Nanobody variants against a HEPN domain-containing protein from Flavobacteriaceae

Target sequence: MARKYLSQAKKELGKKEAFYIALEKALHNFLKAKLNIETSDISKEKITSLLEDRNIDAATINEFMEVLDDCDFARYTPTTNVMMQQEFDKAKQVITKIDKQL

Starting nanobody, numbered sequentially along the chain: QVQLQESGGGLVQAGGSLRLSCKASGITDSIEPMTWYRQAPGKERELVALILRGGIIRTVDSVKGRFTISRDNVQNTVYLEMNNLKPEDTAVYYCNAFDELTEDFYWGQGTQVTVSS

Predicted starting complex, target first:
Amino acid sequence: MARKYLSQAKKELGKKEAFYIALEKALHNFLKAKLNIETSDISKEKITSLLEDRNIDAATINEFMEVLDDCDFARYTPTTNVMMQQEFDKAKQVITKIDKQL
Amino acid sequence: QVQLQESGGGLVQAGGSLRLSCKASGITDSIEPMTWYRQAPGKERELVALILRGGIIRTVDSVKGRFTISRDNVQNTVYLEMNNLKPEDTAVYYCNAFDELTEDFYWGQGTQVTVSS
């Protein structure tokens, strides 16, 4: 399940800019597919509210929102290949948790 | 050349407050953002808060509501106002600047914050 959404981000591992662009897109595509919504121009506050309405637990929502924040500010953060791999694994785990709770 | 000097660290009791300052020199138009990091003993350096020229900020969840980043454009100084300090906030706090043009990161030497229980 998570592999379907994260395939492009996995391909871009090691290429910081491309990886985080692909990762952010994967998270938005996951939300669009699972919540049947449009995610363009959607605020993080609105994403949080939508996940809360679906009874996703607060810790899982916070993990998801942290990955989105990491994507937004990736350009400004010193980042290693190990850190990108850890982020990818975190994203895979969090979207799996959300999917199980939906 | 960008140079960063942190100040304002010290020893404080839990529940207390400190205000860290980062004076910057050599700042050019390509420097964006300015960021506070911290490193506790035996742990990796972690982001605390960042600020862009336009005033957009990011503050990590573990300190949200307790720490506030701000900047003084006249003095070229970035501040970290730390309230309701906890022993787990004990760390060396580092100021960081990113040059968008060269993609280089510049670091200060750090200031120690110690929070006693």

None of these binders was made or tested, and all structures and binding effects are computed predictions.

Variant 1. The mutation was E32W, in CDR1 of the starting binder, which had no reliable pose from which to read contacts. Predicted effect on the binder's hold on the target: tighter. The tryptophan made no consistent contact, so direct interactions did not explain the gain. This variant became the current lead.

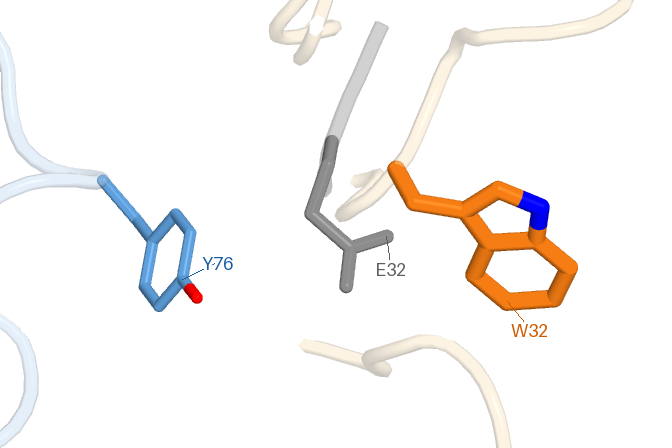
E32W and target Y76, with the old side chain in gray, the new one in orange and target residues in blue. The close-ups each come from a single predicted structure, whose polar contacts are dashed; only those that persist from model to model count as bonds in the text.

Variant 2. The binder was modified through L50I, at a CDR2 leucine that rested against target F73. Its predicted affinity fell, and the mutation was dropped. The model no longer placed the binder with confidence. Isoleucine is as hydrophobic as leucine but branches nearer the backbone, which suggested that shape mattered here.

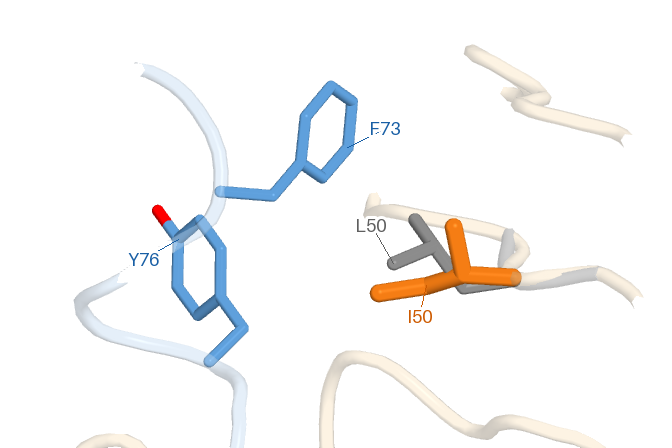
L50I with target F73 and Y76.

Variant 3. In I56W/F105L, the original CDR2 isoleucine had no stable contact, while the CDR3 phenylalanine lay against target Y76, T77 and P78. According to the model, the pair likely diminished binding greatly, and the lead was retained. No dependable pose emerged. Losing a ring that spanned three loop residues was a plausible cause, but the bulky tryptophan could also have contributed.

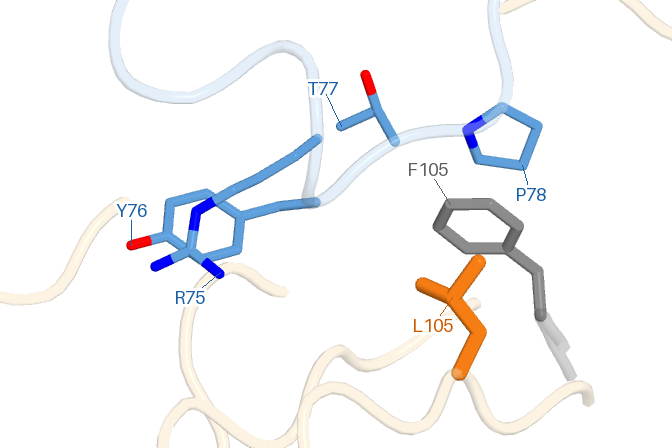
F105L with target R75, Y76, T77 and P78.

Variant 4. S30G/P33A altered two CDR1 residues: a serine with no lasting contact and a proline that touched target Y76. There was reason to expect stronger binding, and this variant became the current lead. G30 made no steady contact, and A33 still met Y76. Binder W32, I56 and N96 gained packing against target Y76, F73 and P78, respectively, while binder L52 lost target F73 and binder F98 lost target R75. A more flexible loop may have let the binder settle differently, though neither mutation could be credited alone.

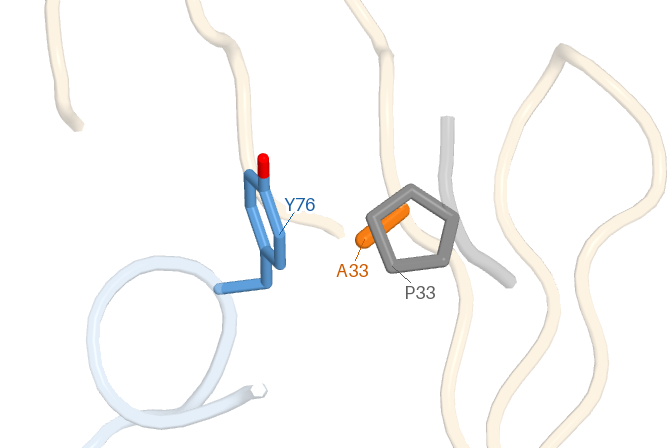
P33A with target Y76.

Variant 5. L50I/L52M replaced two CDR2 leucines, which contacted target F73 and Y76, respectively. Predicted effect on the binder's grip: looser, so the lead stood. I50 kept F73, and M52 reached both rings. Binder R58 gained a hydrogen bond to the backbone of target E66, and binder D61 no longer sat near that residue's like charge, but binder A33 lost target Y76. These apparent gains did not yield a better design. L50I, already unfavorable alone, may have been responsible.

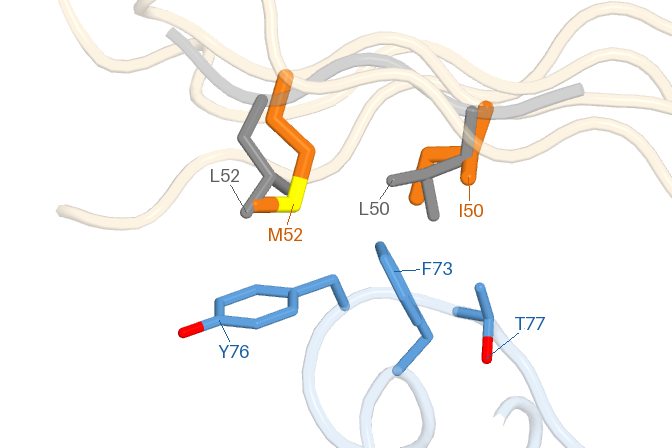
L50I/L52M with target F73, Y76 and T77.

Variant 6. T35A changed a CDR1 threonine that only grazed target Y76. The binder's computed affinity rose, and the variant became the current lead. The alanine had no consistent contact, but binder L50 now reached target Y76 and binder F98 regained target R75. Binder Y37 lost its packing against target P78, and binder D61 lost a backbone hydrogen bond with target E66. The smaller side chain may have made room for its neighbors to close around Y76.

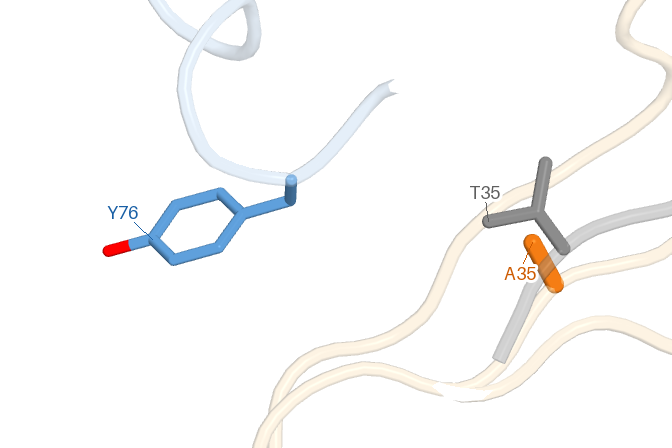
T35A with target Y76.

Variant 7. A33I/E103I replaced a CDR1 alanine lying against target Y76 and a CDR3 glutamate that brushed target R75. The model indicated that binding was likely much diminished, and neither mutation was kept. The binder had no reliable placement. Isoleucine may have crowded Y76, or removing the glutamate may have cost an attraction to R75; the two effects could not be separated.

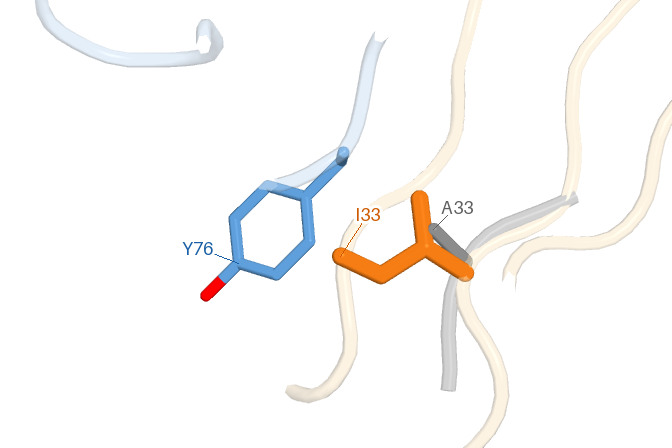
A33I with target Y76, the variant overlaid on the earlier design's pose.

Variant 8. D29F exchanged a CDR1 aspartate, which had no steady contact with the target, for an aromatic residue. Binding was expected to be weaker, and the lead was unchanged. The phenylalanine found no partner either, so the contacts left the loss unexplained.

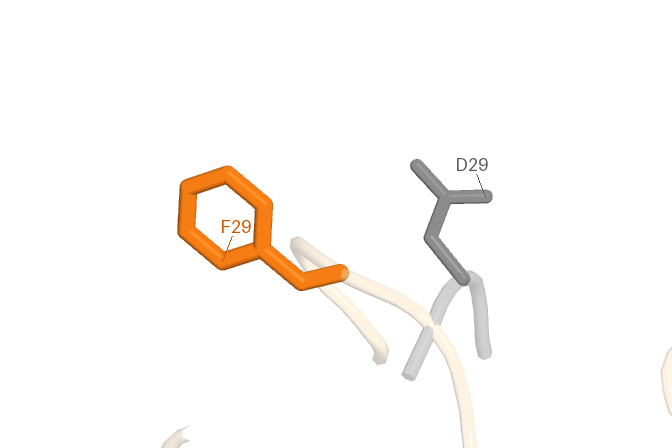
D29F, with no target residue near enough to be drawn.

Variant 9. The mutation was D104E, at a CDR3 aspartate without a regular partner on the target. Predicted effect on the binder's hold: neither appreciably tighter nor looser, and the lead stayed. The glutamate also made no stable contact. Lengthening the side chain while keeping its charge apparently mattered little here.

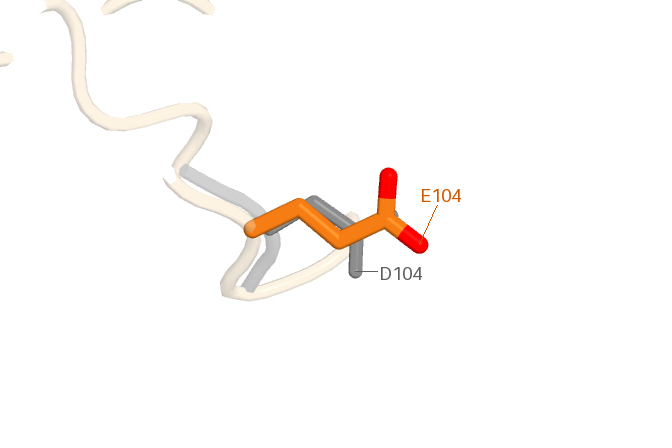
D104E, with no target residue within drawing range.

Variant 10. Through W32M, the binder exchanged a CDR1 tryptophan that by now leaned on target Y76. Its modelled affinity held roughly steady, and the lead kept W32. Methionine touched the same tyrosine, suggesting that a sizeable nonpolar side chain sufficed without an aromatic ring.

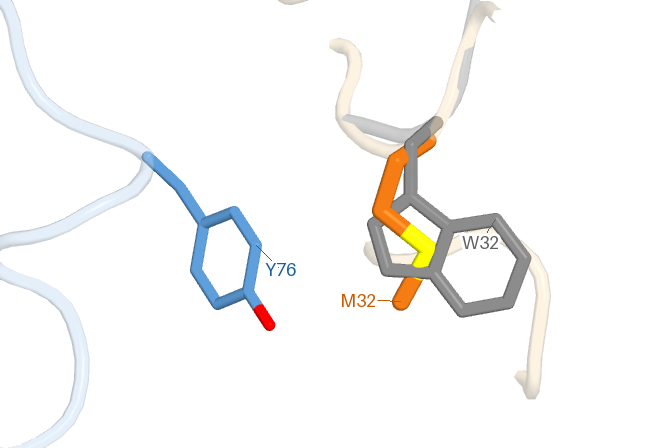
W32M with target Y76.

Variant 11. F105V replaced the CDR3 phenylalanine that covered target Y76, T77 and P78. By the model's account, it likely diminished binding sharply, and it was discarded. The pose became uncertain. Valine was probably too small to span this stretch of loop. Made alone, this mutation supported the idea that losing the same ring had contributed to the result of variant 3.

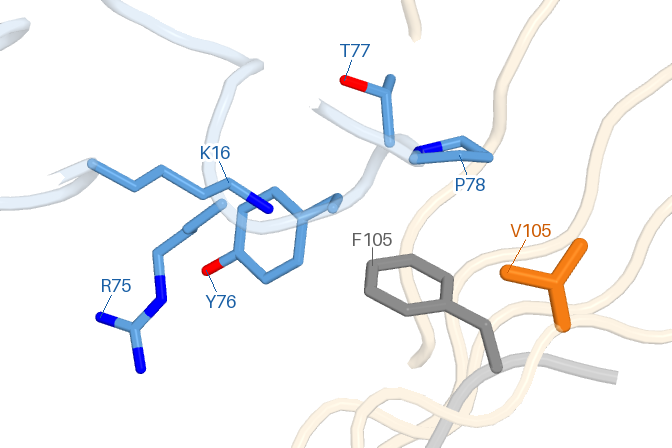
F105V with target K16, R75, Y76, T77 and P78.

Variant 12. L50W was made at the CDR2 leucine that contacted both target F73 and Y76. There was reason to expect far weaker binding, and the lead was retained. No trustworthy pose was found. Tryptophan can pack well against aromatic rings, but it was probably too bulky for a space that leucine fitted.

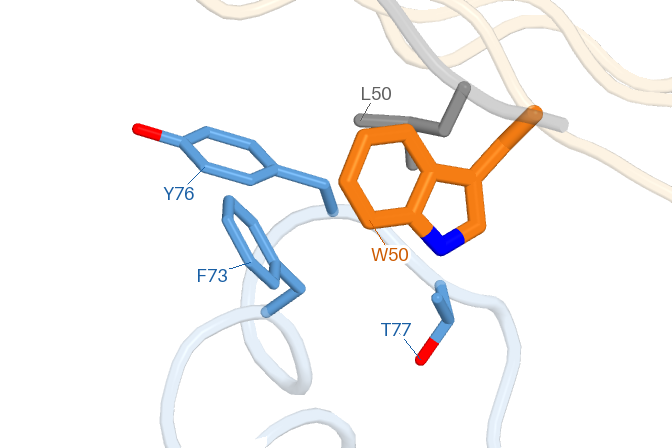
L50W with target F73, Y76 and T77.

Variant 13. The mutation was L52W, at the CDR2 leucine resting on target Y76. Predicted effect on the hold on the target: much looser, so L52 stayed. The model could not position the binder reliably. As at position 50, there may have been too little room for a large, rigid ring system.

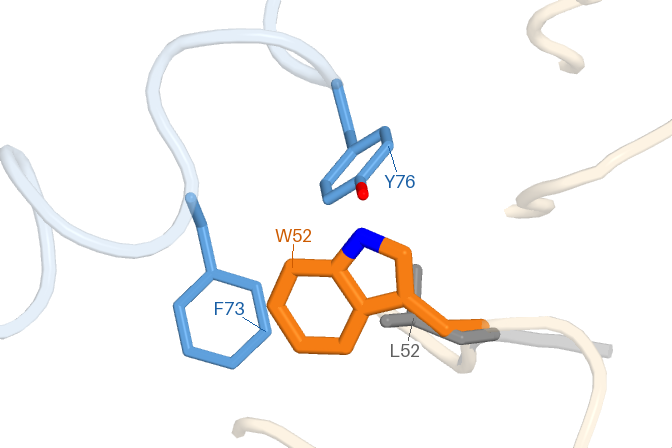
L52W with target F73 and Y76, the variant overlaid on the earlier design's pose.

Variant 14. The binder was modified through L50D/F98V, where the CDR2 leucine had met target F73 and Y76 and the CDR3 phenylalanine had met target R75 and Y76. Its predicted affinity fell steeply, and the pair was rejected. No convincing pose remained. Burying a charge against aromatic rings and shrinking a packing residue could each have been costly, and the blame could not be divided.

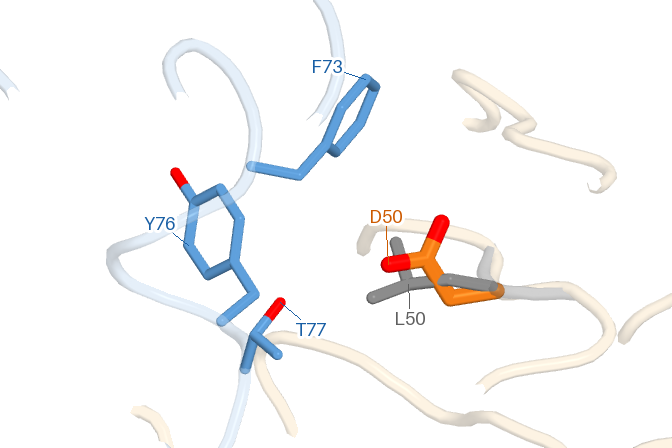
L50D with target F73, Y76 and T77, the variant overlaid on the earlier design's pose.

Variant 15. F98M changed only the CDR3 phenylalanine lying against target R75 and Y76. The model suggested that it likely diminished binding, and the lead stood. Methionine kept Y76 but lost R75, while binder Y37 gained packing against target P78. A flat ring can lie along an arginine side chain and may attract its positive charge, a role that methionine apparently did not fill.

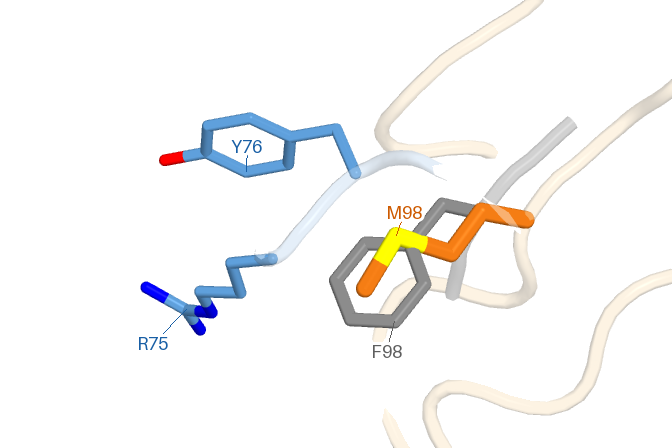
F98M with target R75 and Y76.

Variant 16. F98L placed leucine at the same position, where phenylalanine bridged target R75 and Y76. Binding was expected to be far weaker, and the mutation was not adopted. Leucine also touched only Y76, again pointing to the value of the ring. The contacts did not explain why it fared worse than methionine, though its shorter, branched chain may have adapted less well.

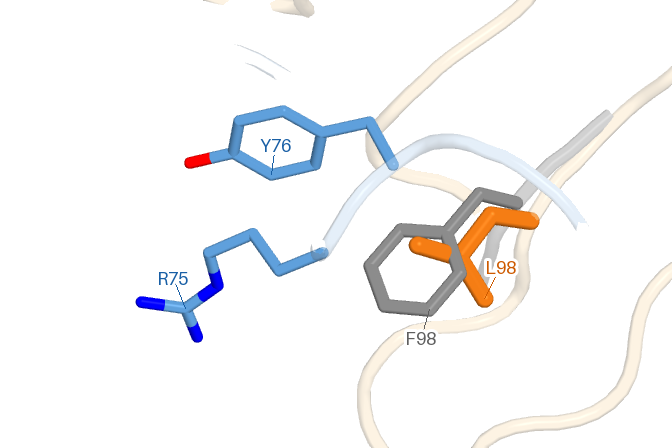
F98L with target R75 and Y76.

The best design was variant 6, carrying S30G/E32W/P33A/T35A, all in CDR1. It was predicted to bind far better than the starting nanobody, with moderate confidence in the modelled interface.

Its sequence: QVQLQESGGGLVQAGGSLRLSCKASGITDGIWAMAWYRQAPGKERELVALILRGGIIRTVDSVKGRFTISRDNVQNTVYLEMNNLKPEDTAVYYCNAFDELTEDFYWGQGTQVTVSS

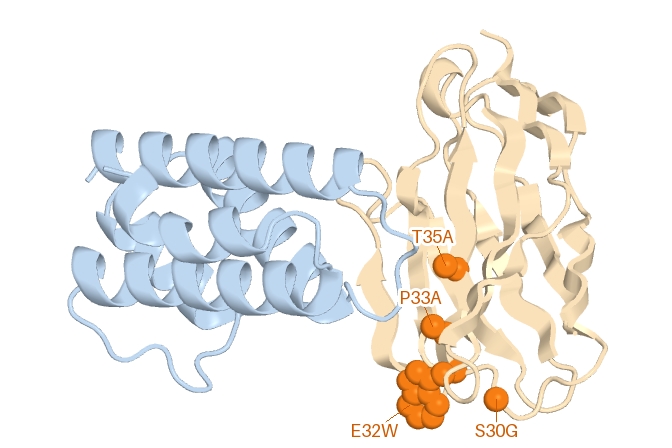
The whole final complex, with the target in pale blue, the binder in pale orange and side chains that differ from the start as orange spheres.

The predictions favored a binder that enclosed target Y76, which was contacted by binder W32, A33, L50, L52, F98 and F105. On one side, binder L50, I56 and R58 covered the helical target residue F73, with R58 also lying against target D69 and forming a salt bridge with target D70. On the other, binder F98 met target R75, F105 extended over target T77 and P78, and framework W107 rested on P78. The roles of R58 and W107 were inferred from the structure alone, since neither was mutated.

Among the binder side chains tried, the model preferred phenylalanine at 98 and 105, leucine at 50 and 52, and a large nonpolar residue, tryptophan or methionine, at 32. It favored a small alanine at 35, and glycine at 30 with alanine at 33 as a pair. It disfavored aliphatic replacements for either CDR3 ring, tryptophan at 50 or 52, isoleucine at 50 and phenylalanine at 29. Bulk at 33 and charge at 50 were also suspect, though each was tried only alongside another mutation. Overall, the predictions favored a closely fitted nonpolar surface around target F73 and Y76 over simply adding hydrophobic bulk.